The starting design is an antibody Fv that sits across a loop and neighboring helices of its target, a protein annotated as Pathogenicity locus, possibly represented here by a single domain.

Target sequence: MAFSELEKEQLLQLKYVGDKIIERLQQMELDSFEKLRNSNLDEILNKGALLTGSSCWKNSHQAKTAIQNILAWVNQS

Starting design: VH: QVQLVQSGAEVKKPGASVKVSCKASGYTILKFAMNWVRQAPGQGLEWMGNIYPGYGDTNYNEKFKNRVTMTRDTSTSTVYMELSSLRSEDTAVYYCARDSYTGFAYWGQGTLVTVSS VL: DIVMTQSPDSLAVSLGERATINCKSSQSLYDEDSDITYLTWYQQKPGQPPKLLIYWASNRHSGVPDRFSGSGSGTDFTLTISSLQAEDVAVYYCQNDNVDPSTFGGGTKVEIK

Modelled complex:
Amino acid sequence: MAFSELEKEQLLQLKYVGDKIIERLQQMELDSFEKLRNSNLDEILNKGALLTGSSCWKNSHQAKTAIQNILAWVNQS
Amino acid sequence: QVQLVQSGAEVKKPGASVKVSCKASGYTILKFAMNWVRQAPGQGLEWMGNIYPGYGDTNYNEKFKNRVTMTRDTSTSTVYMELSSLRSEDTAVYYCARDSYTGFAYWGQGTLVTVSS
Amino acid sequence: DIVMTQSPDSLAVSLGERATINCKSSQSLYDEDSDITYLTWYQQKPGQPPKLLIYWASNRHSGVPDRFSGSGSGTDFTLTISSLQAEDVAVYYCQNDNVDPSTFGGGTKVEIK
Repeated sequence: MAFSELEKEQLLQLKYVGDKIIERLQQMELDSFEKLRNSNLDEILNKGALLTGSSCWKNSHQAKTAIQNILAWVNQS
Repeated sequence: QVQLVQSGAEVKKPGASVKVSCKASGYTILKFAMNWVRQAPGQGLEWMGNIYPGYGDTNYNEKFKNRVTMTRDTSTSTVYMELSSLRSEDTAVYYCARDSYTGFAYWGQGTLVTVSS
Repeated sequence: DIVMTQSPDSLAVSLGERATINCKSSQSLYDEDSDITYLTWYQQKPGQPPKLLIYWASNRHSGVPDRFSGSGSGTDFTLTISSLQAEDVAVYYCQNDNVDPSTFGGGTKVEIK
């Protein structure tokens, strides 16, 4: 299952979050807010590196910050 | 209404530490990073780092990485910045500022820290 | 670190006239994934914290008067005040909010001639 349109709209407002980050999360099967809540920064960055075959994504300031913003958003009280 | 209220002015000697607080109201601190920016007298603005209060994750400007610690207390909606091994050039106004994804839209009133012998 | 260079350092403009402030970054502030240029403008008056004016190079923050506009892309940016008012006397800063660490320009002081 992919992110809903509402979920996508909320994520796209976050700093450094664009279509590429969202597509990579869906490819990692992290395609809902519930699944993101059950993950963490290191797990997501490592999964992204394995998916792309490159450590460049995992070491990117923008990618790290985008994931931090996403995790902060979905883990609100 | 979003509001950021900082602790009062401090006078410190070289070598001491200072811990500045920033109490947030009008929003949940769990969703947004809190940034710390300082301004020396008559000078421009310098970003020190930020904290994500929900997880406690921090990102520090490497210039301060060995001397700065940012923490939070989510039960009081408060973030903290502690700067150690103070020098005279650390004399500045220290601001907390919320990252609103469209820039720093909300700032604390600033905390003057004076470092003098 | 990205160096943000503002010009001029100070500017005197008659009431009702146009003020133009330039900002140049040492690297592009464009983020390809989000398709956003993370260049921000702030106004600061004495004894006050900075106030957000323009985000994403050209978007006015809520409550900012229409006389303020931002333009530019890549590495070259401009803040324009189309008709200077007395309350616009302040120091203006540009900010790199794309590349870690975030950095600010040195500021431009705007005064009434």

All structures and changes in binding described here come from computation, not experiment. Residues are numbered sequentially along each chain, not by an antibody scheme.

Both chains meet at the target loop from L14 to G18. Heavy-chain D99 and light-chain D97 form salt bridges with target K15, while heavy-chain Y101 and light-chain Y38 lie against it. Light-chain D33 hydrogen-bonds to the backbone where this loop enters a helix. A later target helix runs from H61, beside CDR-L3, past CDR-H2 to Q76, beside CDR-H1. Each variant is made from the best design so far, called the parent, and compared with it.

## Variant 1: heavy-chain position 52

Heavy-chain Y52R, in CDR-H2, weakens predicted binding. The tyrosine rests against target Q68, N69 and A72 and hydrogen-bonds to N69. The variant cannot be placed reliably, so its contacts are unknown, but a flexible, charged arginine may be a poor substitute for a flat ring on this helix.

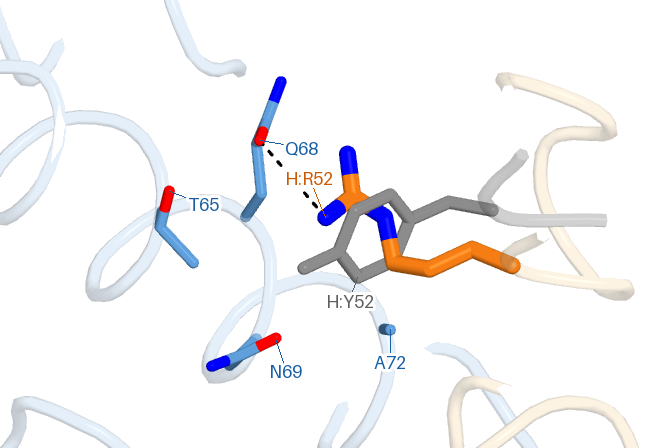
Heavy-chain Y52R near target Q68, N69 and A72, with the old side chain gray, the new one orange and target residues blue. Throughout, dashed lines are the polar contacts of just the one model drawn; only those that persist from model to model count as bonds in the text.

## Variant 2: light-chain positions 33 and 98

The calculation disfavors light-chain D33K + N98T. In the parent, light-chain D33 hydrogen-bonds to the backbone of target G18, K20 and I21, and the backbone of light-chain N98 bonds to target Y16 and Q62. No dependable pose emerges for the variant. The exposed amides at a helix start generally suit a carboxylate better than a lysine, although either mutation could be responsible.

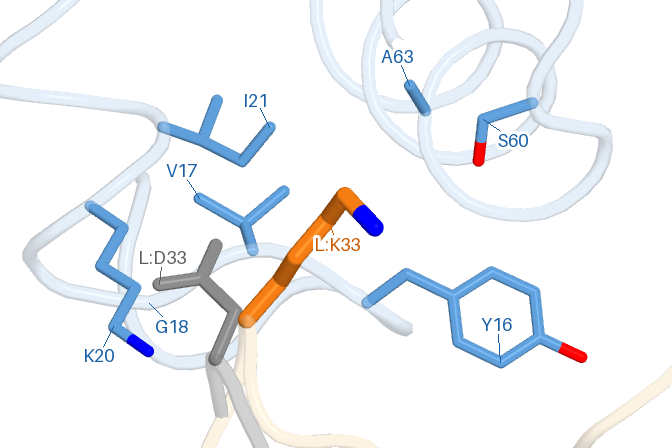
Light-chain D33K beside target G18, K20 and I21.

## Variant 3: heavy-chain positions 59 and 99

Heavy-chain N59H + D99W ranks lower than the parent. The asparagine hydrogen-bonds to target Q68, and the aspartate, in CDR-H3, pairs with target K15. Trading that charge for a bulky indole is a plausible cause, but the mutations are not separated and the new pose is too uncertain to interpret.

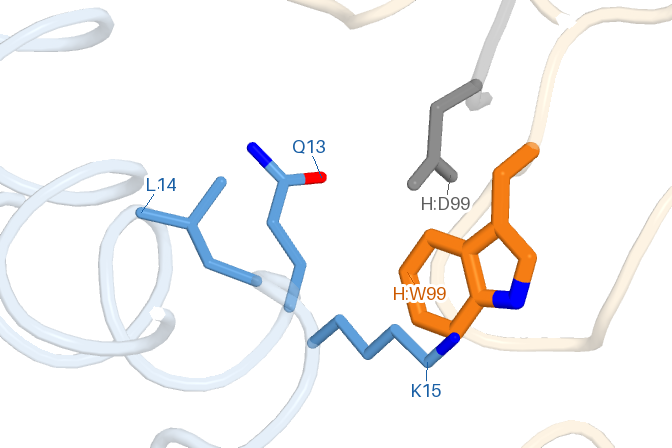
Heavy-chain D99W with target Q13, L14 and K15.

## Variant 4: heavy-chain positions 31 and 55

Predicted binding is stronger with heavy-chain K31R + Y55F, and this variant becomes the parent. In CDR-H1, the arginine keeps the lysine's packing against target W73 and Q76 and adds hydrogen bonds to Q76 and the W73 backbone. In CDR-H2, the phenylalanine stays on target L71 and also reaches N75.

A guanidinium group offers more hydrogen-bond donors than an amine, and a ring without its hydroxyl may sit more comfortably beside leucine. Either or both could supply the gain.

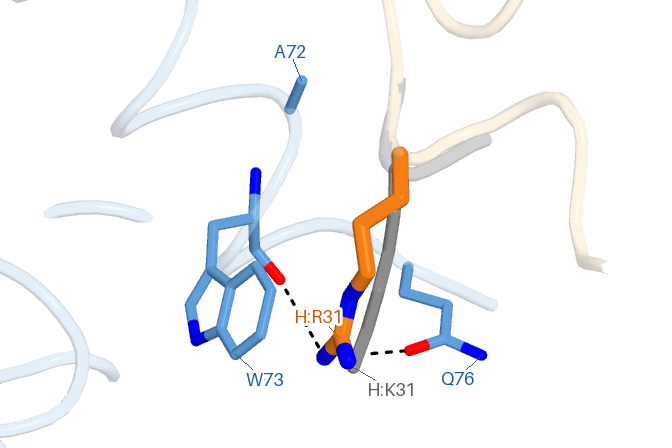
Heavy-chain K31R alongside target A72, W73 and Q76.

## Variant 5: light-chain position 100

Light-chain D100V is predicted to be harmless but brings no gain, so the parent stays. Aspartate and valine both lean on target H61 from CDR-L3, which suggests that this contact needs no negative charge in the current parent.

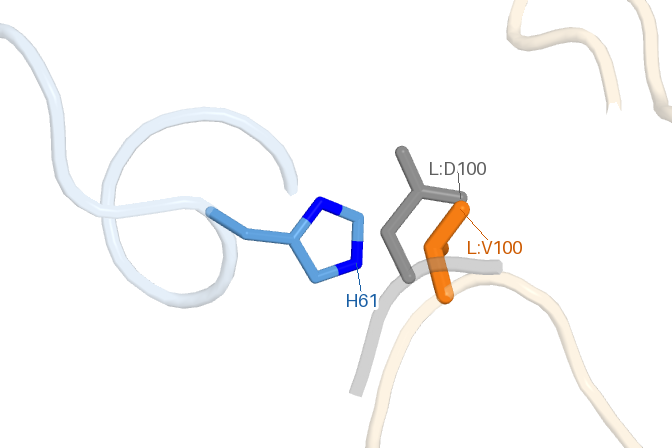
Light-chain D100V next to target H61.

## Variant 6: heavy-chain position 59

Heavy-chain N59D leaves predicted binding about the same and is not kept. In this parent the asparagine hydrogen-bonds to target K64 and Q68, whereas the aspartate only grazes H61. Those bonds may be worth little, or a general attraction to K64 may offset their loss.

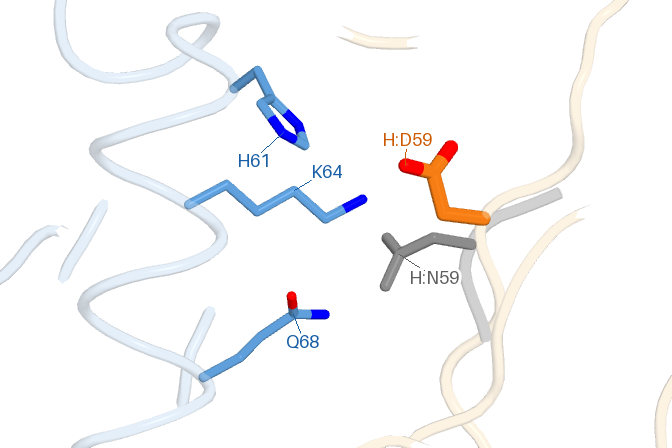
Heavy-chain N59D with target H61, K64 and Q68.

## Variant 7: heavy-chain positions 52 and 55

Heavy-chain Y52I + F55Q is predicted to be harmful. Isoleucine still touches target Q68 but loses the tyrosine's packing and hydrogen bond with N69. Glutamine keeps target N75 but gives up L71. Elsewhere, heavy-chain D57 meets target Q68, and light-chain N98 loses its backbone bond to target Y16. The two rings together appear to cover the helix better than their replacements do.

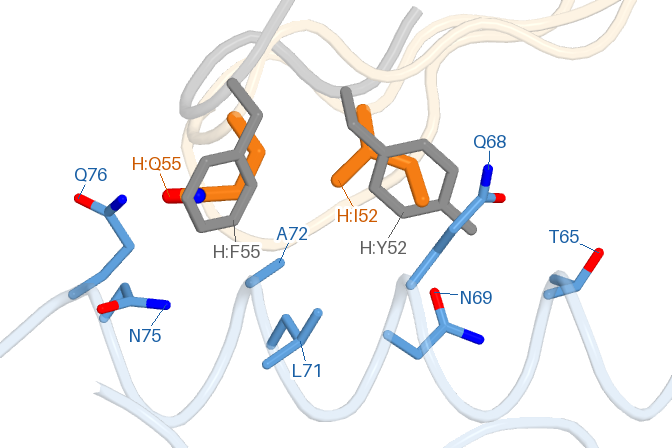
Heavy-chain Y52I + F55Q along target Q68, N69, L71 and N75.

## Variant 8: heavy-chain position 99

With heavy-chain D99L, predicted binding is far weaker. The mutation removes a salt bridge to target K15, and no reliable pose is found. Leucine resembles aspartate in shape but offers nothing to an ammonium group. This single change points to a need for the charge, consistent with the earlier variant carrying tryptophan here.

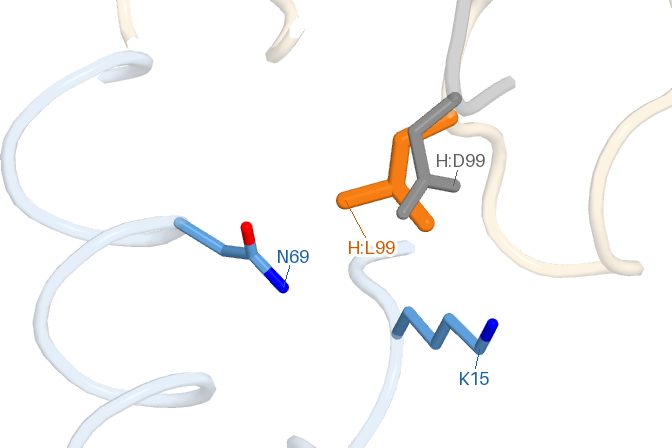
Heavy-chain D99L near target K15 and N69.

## Variant 9: heavy-chain 59 and light-chain 97

Heavy-chain N59R + light-chain D97G is disfavored by the calculation. Arginine hydrogen-bonds to target H61, T65 and Q68, where asparagine reaches K64 and Q68. Glycine makes backbone bonds to target K15 and Y16 but forfeits the salt bridge to K15. New packing also appears on target Y16, I21 and A72. The lost ion pair may outweigh these additions, though the arginine could carry its own cost.

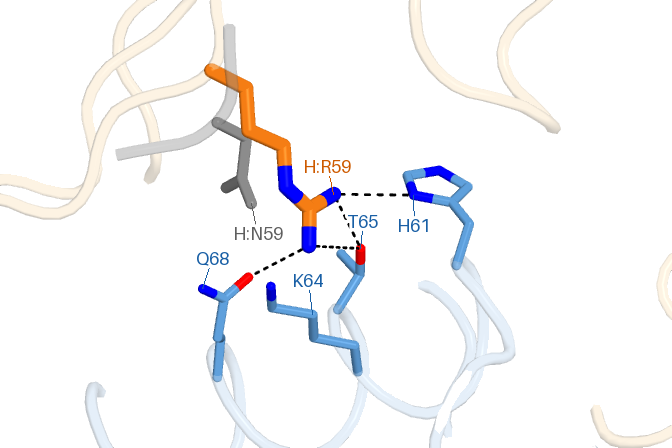
Heavy-chain N59R among target H61, K64, T65 and Q68.

## Variant 10: heavy-chain position 59

Heavy-chain N59Q ranks lower. The longer amide loses the hydrogen bonds to target K64 and Q68 and makes only glancing contact with H61. Aspartate loses the same bonds without a penalty, so the contacts do not explain this result.

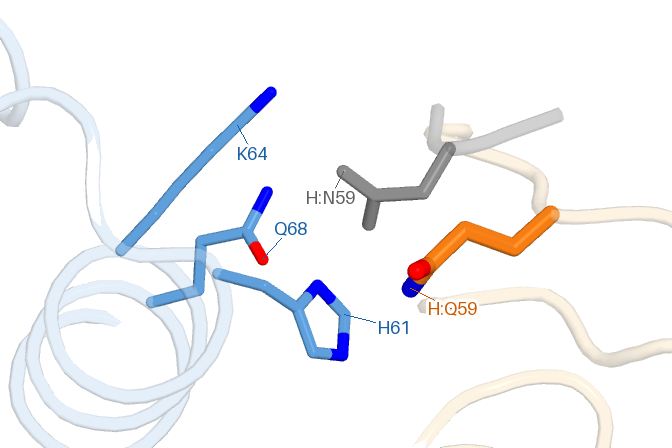
Heavy-chain N59Q beside target H61, K64 and Q68.

## Variant 11: light-chain position 99

Light-chain V99P makes predicted binding far stronger and is carried forward. The valine in CDR-L3 scarcely reaches target H61 and Q62, but proline nestles against Y16, H61, Q62 and T65, spanning the loop and the helix. Heavy-chain D99 also gains packing against target K15.

The gain comes even though light-chain N98 loses its backbone bonds to target Y16 and Q62, and light-chain S34 leaves Y16. The compact ring probably fits this junction better, and its restricted backbone may also steady CDR-L3.

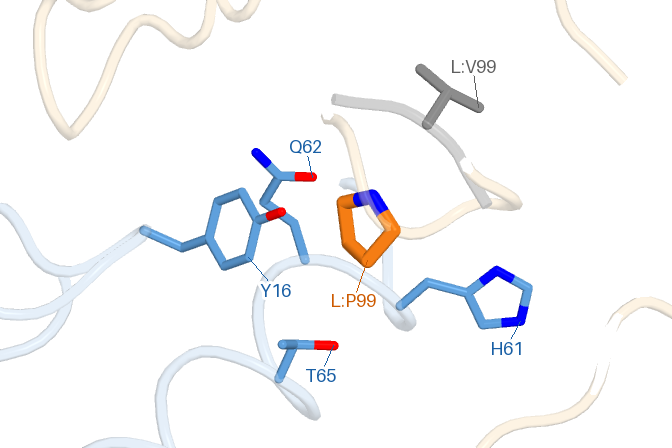
Light-chain V99P with target Y16, H61, Q62 and T65, the old binder superimposed on the new pose.

## Variant 12: heavy-chain positions 54 and 100

The calculation is indifferent to heavy-chain G54A + S100D, and neither mutation is kept. These CDR-H2 and CDR-H3 positions make no lasting contact with the target before or after, which fits their tolerance of an added methyl group and a charge.

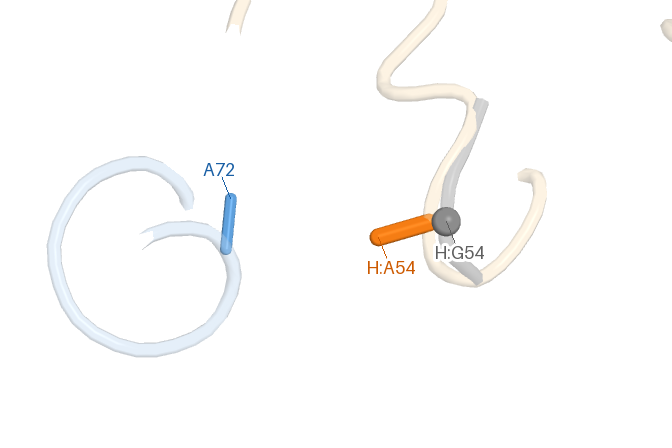
Heavy-chain G54A and target A72.

## Variant 13: heavy-chain positions 28 and 101

Heavy-chain T28I + Y101R ranks far lower. Isoleucine turns the threonine's hydrogen bond with target Q76 into simple packing. Arginine abandons the tyrosine's place on target L14 and K15, touching Q13 and bonding to the L12 backbone instead. Removing a ring from K15 and bringing a like charge nearby is probably costly, although the lost Q76 bond may contribute.

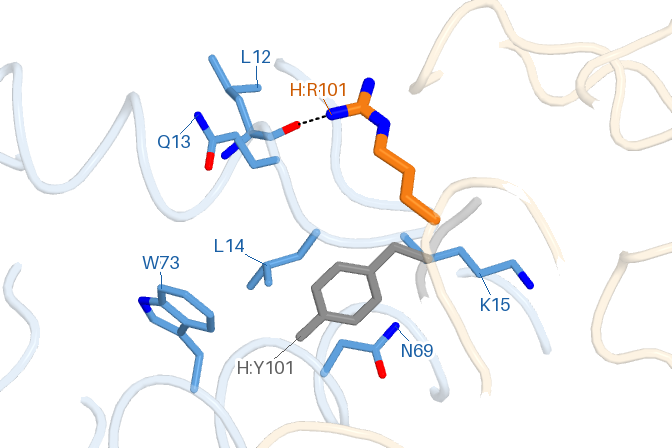
Heavy-chain Y101R by target L12, Q13, L14 and K15.

## Variant 14: light-chain position 97

Predicted binding is weaker for light-chain D97E. Glutamate keeps the salt bridge and lies against target K15, but its backbone no longer bonds to Y16. Light-chain N98 picks up a backbone bond to that tyrosine, while light-chain P99 loses touch with target Q62. Charge alone seems insufficient, since the extra methylene apparently disturbs the seating of CDR-L3.

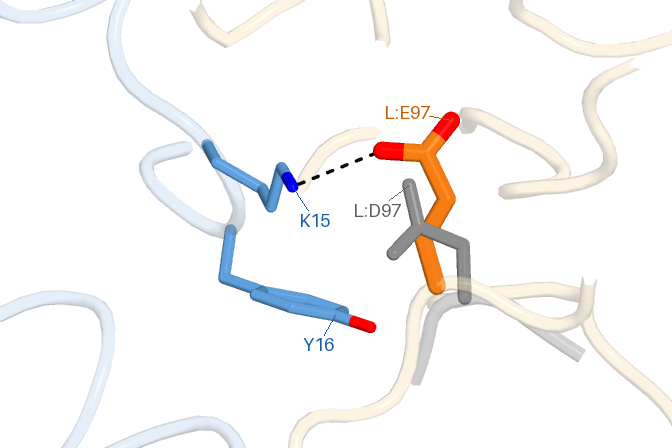
Light-chain D97E next to target K15 and Y16.

## Variant 15: heavy-chain 101 and light-chain 98

Heavy-chain Y101R + light-chain N98D is strongly disfavored by the calculation. Arginine again leaves target L14 and K15 for Q13, and the aspartate merely brushes target Y16 and Q62, losing the asparagine's hydrogen bond to Q62. Despite new contacts elsewhere, packing is lost from heavy-chain Y52 to target N69, heavy-chain D99 to target K15, and light-chain P99 to target Q62. Two large drops now share heavy-chain Y101R, which implicates it without isolating it.

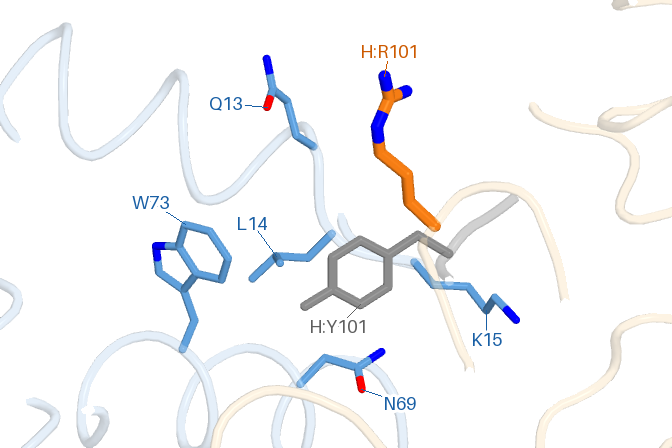
Heavy-chain Y101R with target Q13, L14, K15 and W73.

## Variant 16: light-chain position 32

Light-chain E32D ranks level with the parent and is not adopted. The glutamate in CDR-L1 hardly meets target K20 in this parent, while aspartate forms a salt bridge with it. An ion pair may earn little here if water already solvates both charges well.

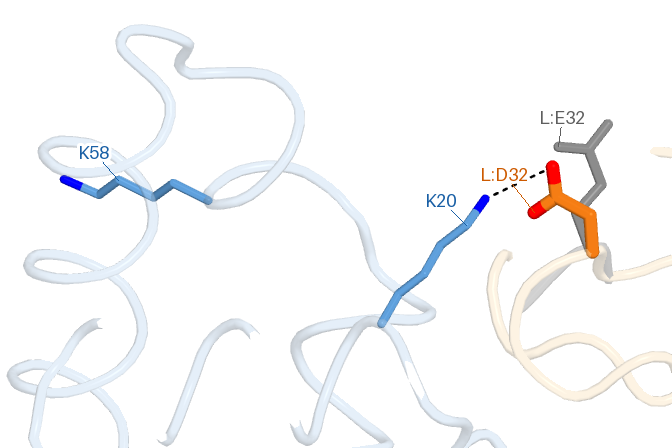
Light-chain E32D near target K20 and K58.

## Variant 17: heavy-chain 59 and light-chain 33

Heavy-chain N59H + light-chain D33E is predicted to be neutral, leaving the parent in place. Histidine exchanges hydrogen bonds to target K64 and Q68 for contact with H61. Glutamate retains the bonds to the backbone of target G18, K20 and I21, loses the one to D19 and adds packing against I21. Further contacts form with target Y16, A72 and W73. The helix start seems to accept either acid, though opposing effects could be cancelling.

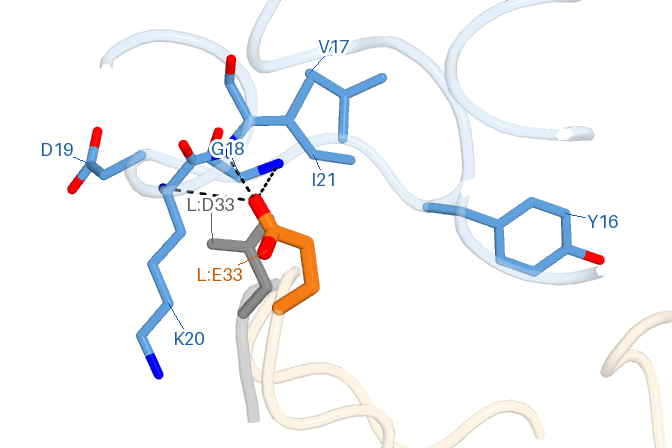
Light-chain D33E beside target G18, D19, K20 and I21.

## Variant 18: light-chain position 100

Light-chain D100I is predicted to be harmful. Both side chains rest on target H61, but in this parent the aspartate also hydrogen-bonds to it, which isoleucine cannot do. The earlier parent, which tolerates valine, lacks that bond, so the difference could reflect either the changed setting or isoleucine's greater bulk.

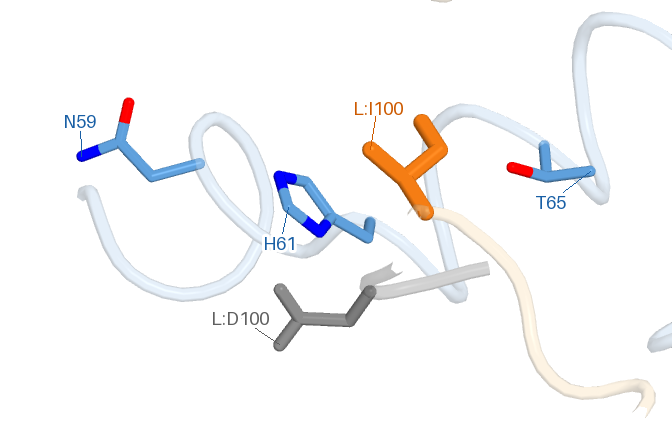
Light-chain D100I with target N59, H61 and T65.

## The resulting design

The best design overall is variant 11, which carries heavy-chain K31R + Y55F and light-chain V99P.

Final design: VH: QVQLVQSGAEVKKPGASVKVSCKASGYTILRFAMNWVRQAPGQGLEWMGNIYPGFGDTNYNEKFKNRVTMTRDTSTSTVYMELSSLRSEDTAVYYCARDSYTGFAYWGQGTLVTVSS VL: DIVMTQSPDSLAVSLGERATINCKSSQSLYDEDSDITYLTWYQQKPGQPPKLLIYWASNRHSGVPDRFSGSGSGTDFTLTISSLQAEDVAVYYCQNDNPDPSTFGGGTKVEIK

Its predicted binding is far stronger than that of the starting design, and its interface is modelled with moderate confidence. Heavy-chain R31 still lies against target W73 and Q76, although the hydrogen bonds seen in variant 4 are absent from this model.

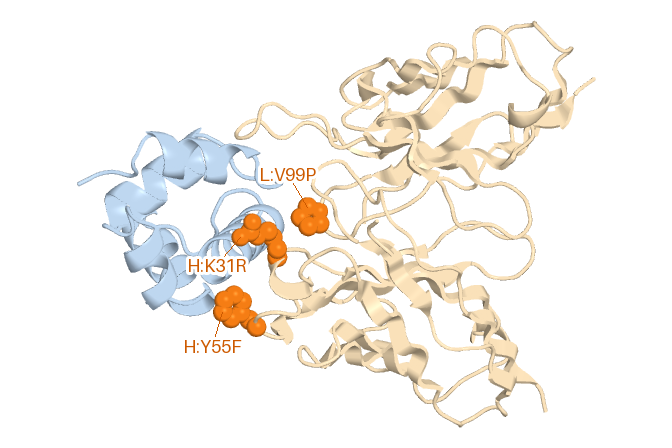
The whole final complex, with the target pale blue, the binder pale orange and side chains that differ from the start as orange spheres.

## What the target wants from a binder

The predictions favor surrounding target K15 with acids and aromatic rings: aspartates at heavy-chain 99 and light-chain 97, and tyrosine at heavy-chain 101, joined by the untested light-chain Y38. The clearest gain comes from proline at light-chain 99, fitted against target Y16, H61, Q62 and T65. Farther along that helix, the favored set is heavy-chain Y52, F55 and R31, the last two supported only as a pair. An acid at light-chain 33 appears to suit the backbone from target G18 to I21, and aspartate at light-chain 100 is preferred to isoleucine in the proline-bearing design.

The calculation disfavors variants that remove either acid from target K15, lengthen light-chain D97 or heavy-chain N59 by a methylene, replace the interface rings with nonaromatic side chains, or put positive residues at heavy-chain 101 or light-chain 33. Added polar contacts, such as a salt bridge to target K20, do not necessarily improve predicted binding. Close fit, with the pairing around K15 left intact, appears to count for more.